Biochemist: The target is a stress-response A/B barrel domain-containing protein from Acidobacteriota.

Its sequence: MLLHLVCFKYKPETDAAARTQHRERLAALKTLDGVIDLKVGEDVVRSPRSYDTGLMITFPDRAALDAYAKNPQHVPVAQFGVSLSEHIVSVDFQI

The starting antibody Fv: VH: QVQLQQSGPRLVRPSQTLSLTCAISGDSVSSEYSEWSWIRQSPSRGLEWLGRTSNFFGPYNDYAVSVKSRITVNPDTSRNQFTLQLNSVTPEDTALYYCARRKIWGTEITNYLDYWGQGTLVTVSS VL: QSALTQPASVSGSPGQSITISCTGTSSNVALKYGVSWYQQHPDKAPKVLLYEVSKRPSGVSSRFSGSKSGNTASLTISGLQAEDQADYHCSSLDDDGQWVFGGGTKLTVL

Here is the predicted structure of the unmutated complex.
């Protein structure tokens, strides 16, 4: 199985309503083909190295991740995250 | 130094396909850190974003709803360029067309278009 | 109707400050993703002046400043100069990350 981890650091001007909407749209992606499990949440530690939103998705393999990336239902959500964020980082690894 | 050099015909007849090319130097059309857009400008509508090709999350394209049924944006890695095809044109498609880049640097994301092509005036007329 | 509303024209005298507004017309384009401003001289492509409301790219004069209150963003040009005579466009992203532009504002320097 492949685990897809993404961390979002929002721009200062991104308000609480927009942050909540982003997490809700990310959560809705759990029904897409190839998604085994999906978790999304707000950071609770708020340390100097913390980001703001975390996303974890499990896929069966690399092909499923690649199909998810270009899925027409995912692309608008990904672009929404880009518009809200100062930084986005990811790690993809086998489990 | 990034440069965007546009080419294509200046006159297109109604119902035909408008095709424009944007050649890139100083960056790669396939860069994961860059996004490539087409924008047009007319007196009646001002600046209007048409669509993009992007590699931020792997290759994908995205189009404005107003032209979605008629537009294709294609990257060409071998020539380091991207193209606009707009089918079934009418005189309302007469405009000054631009290509432009959005850059993401490392983990930093910006929300503006930093480099623009020189513009191509396309007239749709019989 | 543009999704971002700008005045069609503004004018000022050299040395004055002028402000150009940009207002989102719906919840989908309420400027919640920041706003960018472009200057366009005749027969030239747009050139970015500000992004994310108030940030200036390298090489842009500090005479250009930006602010936002609610659904309205403002570009302020202080110490107005003859070369500031141009068209000014605001831009933002919608909820699907697609670019939207204001209708543009023609600035005349008297």
């Amino acid at each position: 199985m492949l685990l897809h981890l993404v961390c979002f650091k929002y721009k200062p001007e991104t308000d609480a309503a927009a942050r909540t909407q982003h997490r809700e749209r990310l959560a809705a992606l759990k029904t897409l083909d190839g998604v085994i499990d999906l978790k999304v949440g707000e950071d609770v530690v708020r340390s100097p190295r913390s980001y703001d939103t975390g996303l974890m998705i499990t896929f069966p393999d690399r092909a499923a991740l690649d199909a998810y990336a270009k899925n027409p239902q995912h692309v608008p959500v990904a672009q929404f995250g880009v518009s809200l964020s100062e930084h986005i980082v990811s790690v993809d690894f086998q489990i | 130094q990034v440069q965007l050099q546009q080419s294509g015909p200046r006159l297109v007849r109604p119902s035909q396909t408008l095709s424009l090319t944007c050649a890139i130097s100083g960056d790669s059309v396939s860069s994961e850190y860059s996004e490539w857009s087409w924008i047009r400008q007319s007196p009646s509508r001002g600046l209007e974003w048409l669509g993009r090709t992007s590699n931020f999350f792997g290759p994908y394209n995205d189009y404005a709803v107003s032209v979605k049924s008629r537009i294709t944006v294609n990257p060409d890695t071998s020539r380091n360029q991207f193209t606009l095809q707009l089918n079934s044109v009418t005189p309302e498609d007469t405009a000054l067309y631009y290509c432009a880049r959005r850059k993401i640097w490392g983990t930093e994301i910006t929300n503006y278009l930093d480099y623009w092509g020189q513009g191509t005036l396309v007239t749709v007329s019989s | 109707q543009s999704a971002l509303t700008q005045p069609a024209s503004v004018s000022g005298s050299p040395g004055q400050s002028i402000t150009i507004s940009c207002t989102g017309t719906s919840s989908n384009v309420a400027l919640k993703y920041g706003v960018s401003w472009y200057q366009q001289h005749p027969d030239k492509a747009p050139k970015v002046l500000l992004y994310e409301v108030s940030k200036r790219p390298s090489g842009v004069s500090s005479r250009f400043s930006g602010s936002k209150s609610g659904n309205t963003a403002s570009l302020t040009i202080s110490g107005l100069q003859a070369e500031d005579q141009a068209d000014y466009h605001c831009s933002s992203l919608d909820d699907d990350g697609q670019w939207v532009f204001g209708g543009g504002t023609k600035l005349t320097v008297l």

All structures and binding outcomes here are computed, not measured.

With heavy (HC) and light (LC) chains each numbered sequentially, what does LC Y33F + LC D95S do?

Structural biologist: It is expected to enhance affinity, and becomes the incumbent. LC F33 lies against target F80, S83 and L84 as the tyrosine did, so the hydroxyl looks dispensable. LC S95 keeps a backbone hydrogen bond to target R25 and adds contact with F80, whose ring may prefer a neutral neighbour. A few HC contacts fall away, and neither swap can be credited alone.

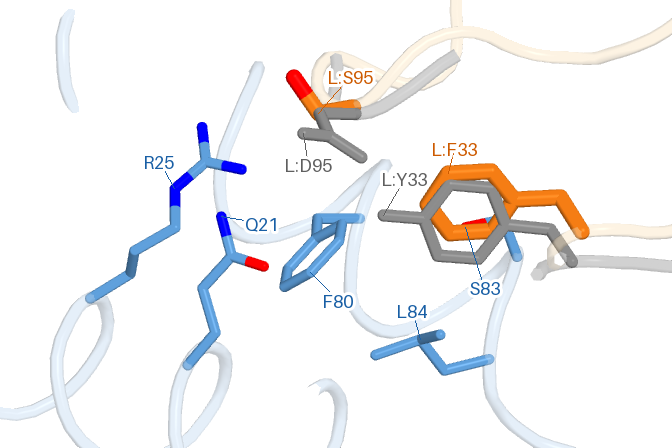
LC Y33F + LC D95S near target R25, F80, S83 and L84, with old side chains gray, new ones orange and target residues blue. Only one of the repeated predictions is pictured each time, with dashes for its possible hydrogen bonds; only those that persist from model to model count as bonds in the text.

Biochemist: What about HC W105G, in CDR-H3?

Structural biologist: Predicted binding is improved, and the swap is carried forward. The tryptophan rested on target I88 and hydrogen-bonded to its backbone, while glycine makes no lasting contact. However, HC I109 gains contact with target V82, and LC K32 a hydrogen bond to target Q21. Perhaps removing the bulky ring lets the loop settle better.

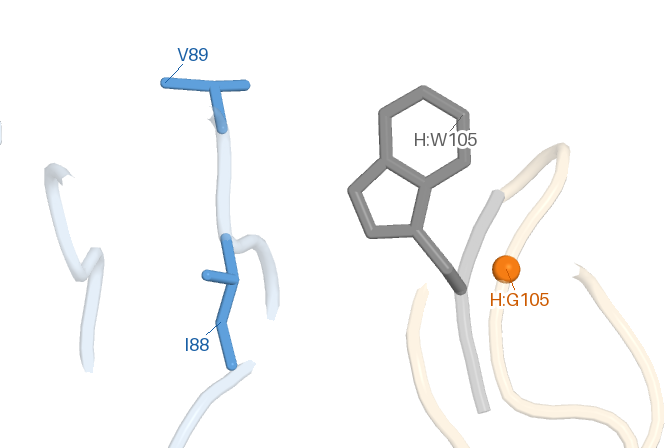
HC W105G beside target I88 and V89.

Biochemist: How does HC R102Y + LC E52L compare with that incumbent?

Structural biologist: It is predicted to be severely damaging. HC R102 hydrogen-bonded to target Q79, and LC E52 formed a salt bridge with target K11. The candidate has no reliable bound arrangement, so I can only infer that one or both polar links matter.

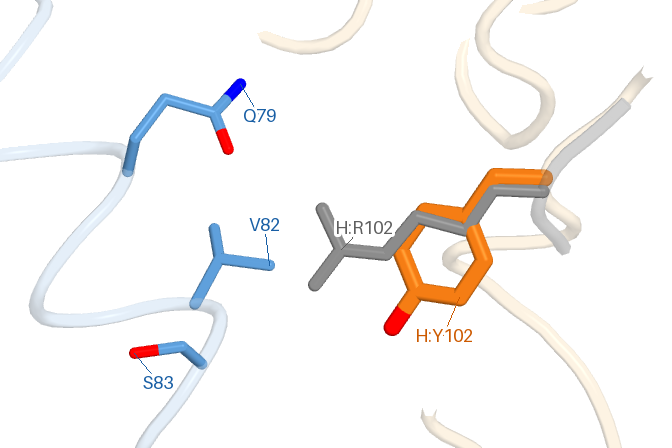
HC R102Y overlaid on the earlier pose, with target Q79, V82 and S83.

Biochemist: And HC R52K + HC R102L?

Structural biologist: Predicted binding is sharply reduced. Both arginines hydrogen-bonded to target Q79. Lysine keeps the charge but lacks arginine's broad array of donors, and a leucine side chain cannot hydrogen-bond. That may leave Q79 short of partners, though the new complex is too uncertain to inspect.

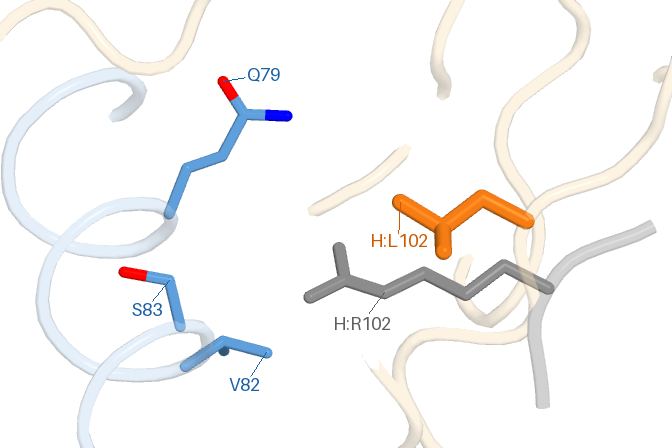
HC R102L with target Q79, V82 and S83.

Biochemist: What happens with HC R102A + LC K32V?

Structural biologist: This pair is expected to reduce affinity greatly. It removes the side chains that bonded to target Q79 and Q21, and the Fv cannot be placed with confidence. Every candidate replacing HC R102 fares this way, which implicates the arginine, although each carries a second swap.

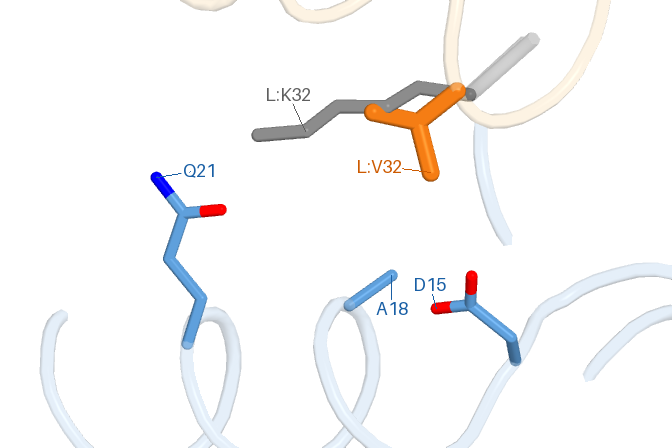
LC K32V near target D15, A18 and Q21.

Biochemist: Back on the light chain, what of LC F33W + LC S95F?

Structural biologist: Predicted binding is much reduced. LC F33 and LC S95 both touched target F80, and both swaps add bulk. Crowding around that helix is plausible, but there is no trustworthy structure to confirm it.

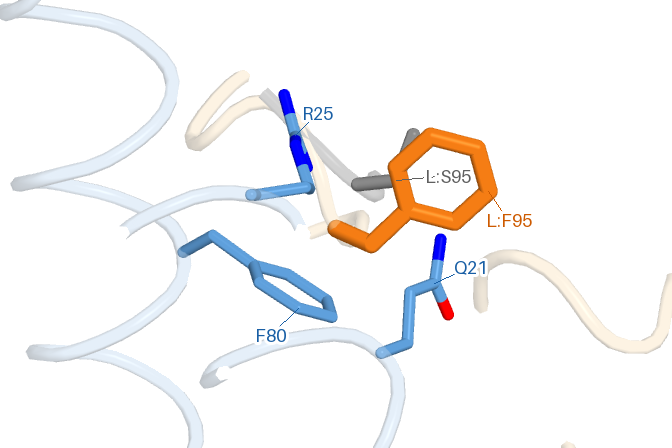
LC S95F overlaid on the earlier pose, with target Q21, R25 and F80.

Biochemist: How about HC F56L + HC Y60W, in CDR-H2?

Structural biologist: That is predicted to be damaging. HC F56 covered target V82 and I88, whereas leucine only grazes Q79 and V82. HC W60 still meets target V75 and leans on Q79, but lacks the tyrosine's hydrogen bond to it. Other contacts shift both ways. Poorer hydrophobic cover and the missing bond could each contribute.

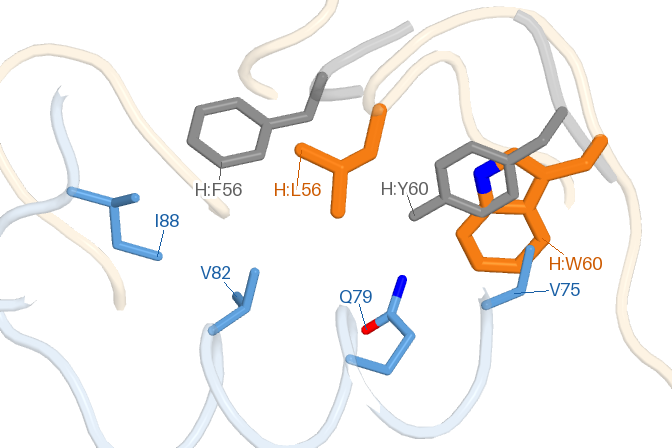
HC F56L + HC Y60W with target V75, Q79, V82 and I88.

Biochemist: What comes of HC E108K + LC G34A?

Structural biologist: The pair is predicted to be advantageous, and both swaps join the incumbent. HC E108 held a negative charge near target E86. Lysine turns that into a salt bridge and lies along E86 and H87. LC position 34 has no persistent target contact before or after. The charge reversal is the likelier cause, though it is not isolated. The gain comes despite lost hydrogen bonds from HC R52 to target Q79 and from LC K32 to target Q21, and despite LC F33 leaving target F80.

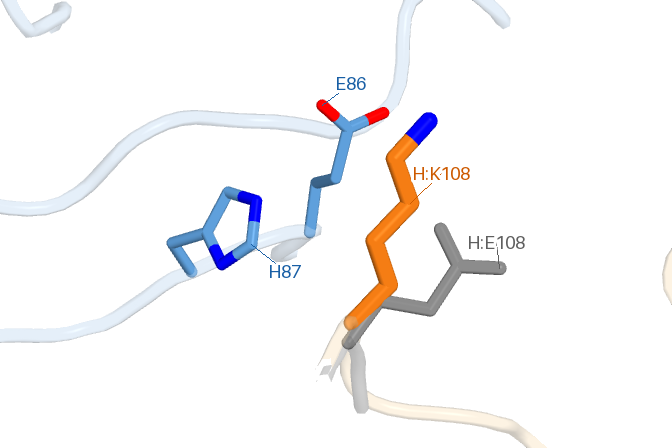
HC E108K beside target E86 and H87.

Biochemist: And HC Y112A on its own?

Structural biologist: It is expected to reduce affinity. Neither residue steadily touches the target, and LC F33 even gains contact with target A18 and L84, so the contacts don't explain it. The tyrosine might support the shape of CDR-H3.

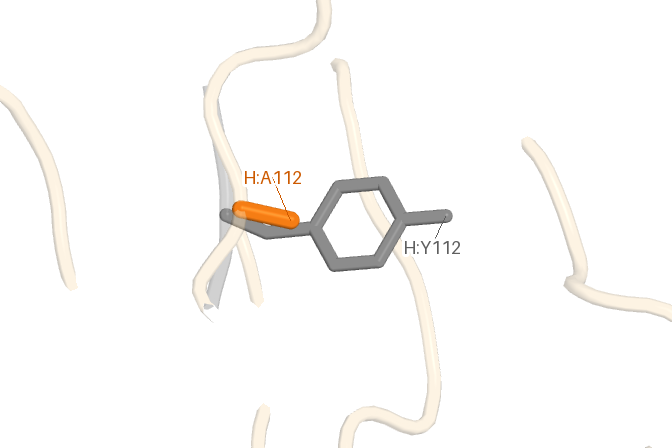
HC Y112A, with no target residue close enough to draw.

Biochemist: What does HC Y60L + LC D96T give?

Structural biologist: Predicted binding is reduced. HC L60 keeps target V75 but gives up K70 and the hydrogen bond to Q79, and HC E35 loses its bond to Q79 too. LC T96 stays against target P76 without the aspartate's salt bridge to R25. The remaining nonpolar contact apparently cannot replace those polar links.

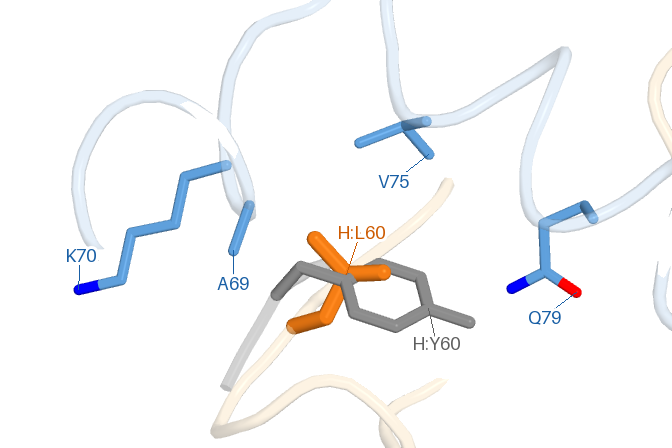
HC Y60L among target A69, K70, V75 and Q79.

Biochemist: How does HC I109G + LC E52W fare?

Structural biologist: It is predicted to be highly damaging. HC I109 nestled among target V82 and S85 through I88, with backbone hydrogen bonds to K11 and E86. Glycine removes that side chain and may loosen the backbone, while LC W52 cannot form a salt bridge with target K11. No dependable complex emerges to separate these effects.

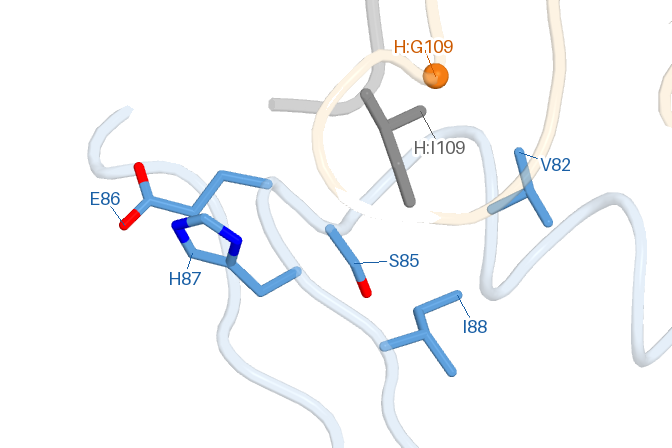
HC I109G with target V82, S85, E86, H87 and I88.

Biochemist: What about LC K55N + LC S95L?

Structural biologist: Predicted binding is essentially unchanged, so the incumbent stays. LC N55 loses the lysine's salt bridge to target E13, while LC L95 retains the backbone bond to target R25 and the contact with F80. Unless the swaps offset each other, that bridge seems dispensable, and LC position 95 has room for more than serine.

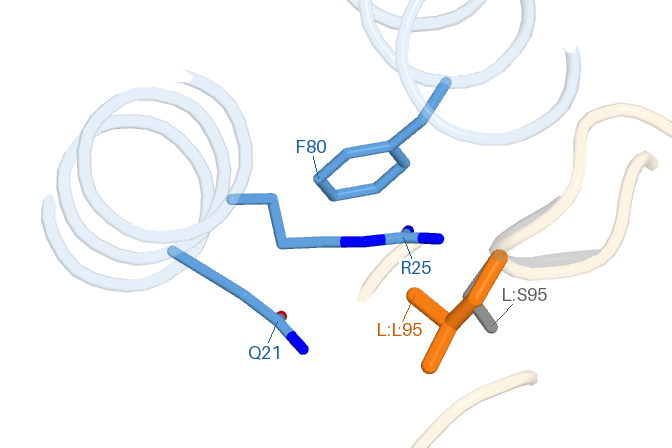
LC S95L near target Q21, R25 and F80.

Biochemist: And HC E35R + HC K108P?

Structural biologist: These swaps are expected to reduce affinity steeply. HC E35 hydrogen-bonded to target Q79, and arginine is longer and oppositely charged. Proline removes the salt bridge to target E86 and may distort CDR-H3. Both are inferences, since the candidate's placement is unresolved.

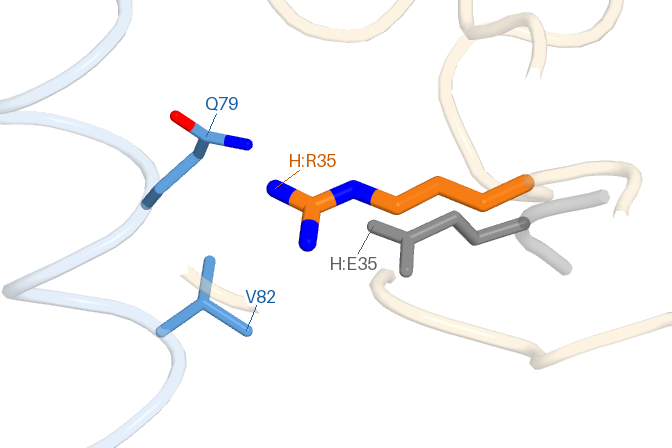
HC E35R beside target Q79 and V82.

Biochemist: What follows from HC T107S + LC L93S?

Structural biologist: Predicted binding is greatly reduced. HC T107 only brushed target E86 and H87, and serine gains a backbone-to-backbone hydrogen bond with I88. But HC K108 loses its salt bridge to target E86, HC F56 leaves target I88, and LC S93 scarcely reaches target S83, where leucine sat snugly. The new bond seems to come with a costly rearrangement.

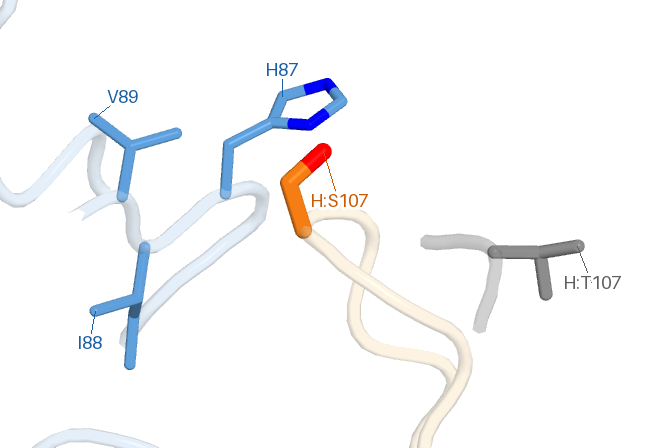
HC T107S with target H87, I88 and V89, the old binder overlaid on the new pose.

Biochemist: How about HC Y60D + LC K32H?

Structural biologist: This candidate is predicted to be damaging. The short aspartate hardly reaches target V75 and Q79, and the hydrogen bonds to Q79 from HC Y60 and HC E35 both disappear. LC position 32 has no stable contact either way, so losing the tyrosine is the more probable cause.

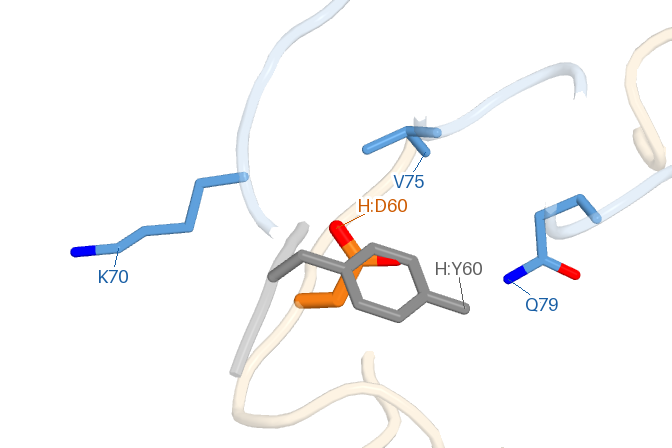
HC Y60D with target K70, V75 and Q79.

Biochemist: What does HC E35R + HC N111S do?

Structural biologist: It is expected to reduce affinity substantially, leaving no credible bound model. HC N111 touched target S83 and hydrogen-bonded to its backbone, which serine may be too short to do. HC E35R again replaces a partner of target Q79. It is the common suspect in both candidates carrying it, but never appears alone.

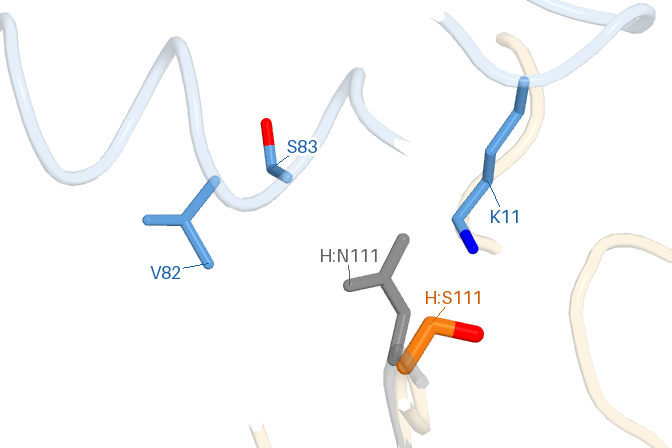
HC N111S overlaid on the earlier pose, with target K11, V82 and S83.

Biochemist: And LC D96L by itself?

Structural biologist: Predicted binding is reduced. Leucine preserves contact with target P76 but loses the salt bridge to R25, and neighbouring LC S95 slips off target F80. This single swap argues for a negative charge here, consistent with the earlier threonine candidate.

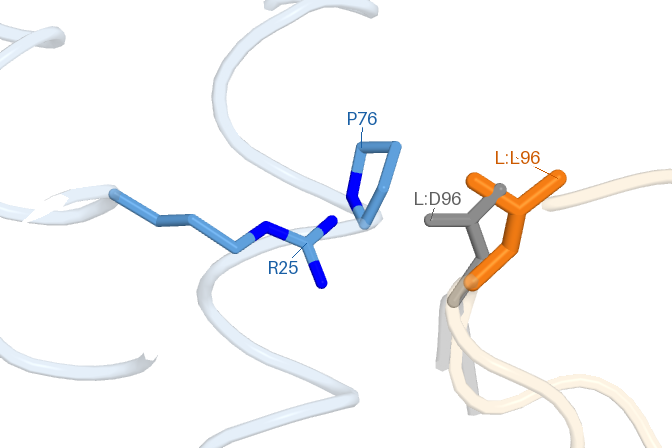
LC D96L beside target R25 and P76.

Biochemist: What about HC T107E?

Structural biologist: It is predicted to be tolerated, without displacing the incumbent. Threonine skimmed target E86 and H87, and glutamate skims only H87, so this side chain appears peripheral. That casts some suspicion on LC L93S in the earlier pair, though serine at HC 107 could have its own effect.

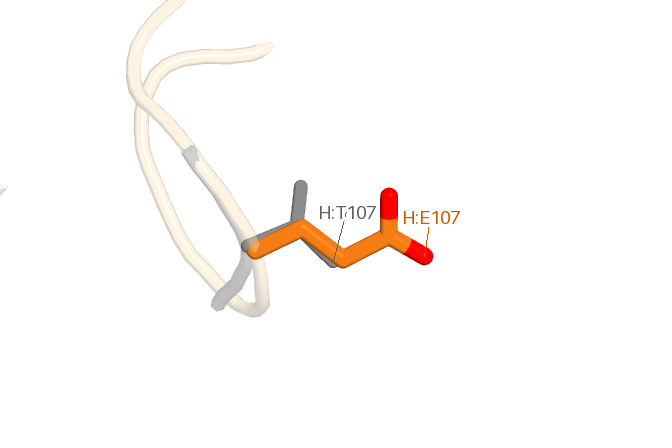
HC T107E, with no target residue near enough to show.

Biochemist: Which design is best overall?

Structural biologist: The incumbent carrying HC W105G + HC E108K + LC Y33F + LC G34A + LC D95S. Its predicted binding is greatly improved over the start, with moderate confidence in the modelled interface.

Its sequence: VH: QVQLQQSGPRLVRPSQTLSLTCAISGDSVSSEYSEWSWIRQSPSRGLEWLGRTSNFFGPYNDYAVSVKSRITVNPDTSRNQFTLQLNSVTPEDTALYYCARRKIGGTKITNYLDYWGQGTLVTVSS VL: QSALTQPASVSGSPGQSITISCTGTSSNVALKFAVSWYQQHPDKAPKVLLYEVSKRPSGVSSRFSGSKSGNTASLTISGLQAEDQADYHCSSLDSDGQWVFGGGTKLTVL

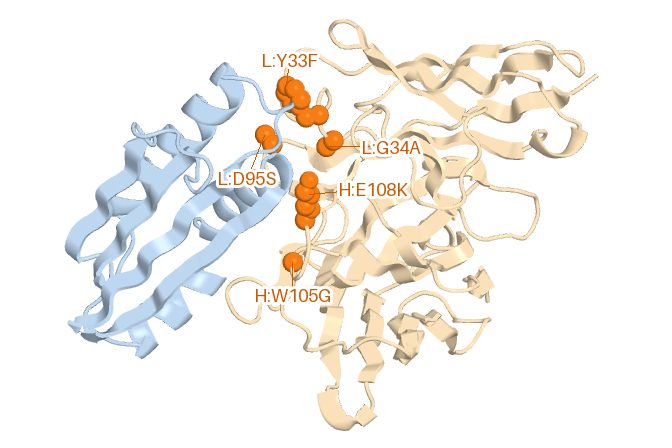
The whole final complex, with the target pale blue, the binder pale orange and side chains that differ from the start as orange spheres.

Biochemist: So what does this target want from a binder?

Structural biologist: Along the target's helix, the predictions favor hydrogen-bonding partners for Q79, namely HC E35 and HC Y60, with aromatic cover nearby from HC F56 and HC F57. Tyrosine seems to suit HC 60 because it supplies both a ring and a hydroxyl. At target S83, they favor keeping polar HC N111 and hydrophobic LC L93.

On the target's E86 to I88 strand, they favor hydrophobic HC I109, a positive charge at HC 108 and glycine over tryptophan at HC 105. Acidic LC D96 complements target R25, and LC E52 probably does the same for target K11. Neutral serine or leucine fits LC 95. LC F33 is harder to read, as it ends up against target E13 to D15, away from its initial partners.

The predictions disfavor stripping Q79 of partners, putting an acid at HC 108, and enlarging LC 33 and LC 95 together with aromatics. They also favor keeping HC R102 and HC Y112, although neither has a steady target contact in the final model. Much of this rests on paired swaps, so the clearest individual lessons are glycine at HC 105, tyrosine at HC 112 and aspartate at LC 96.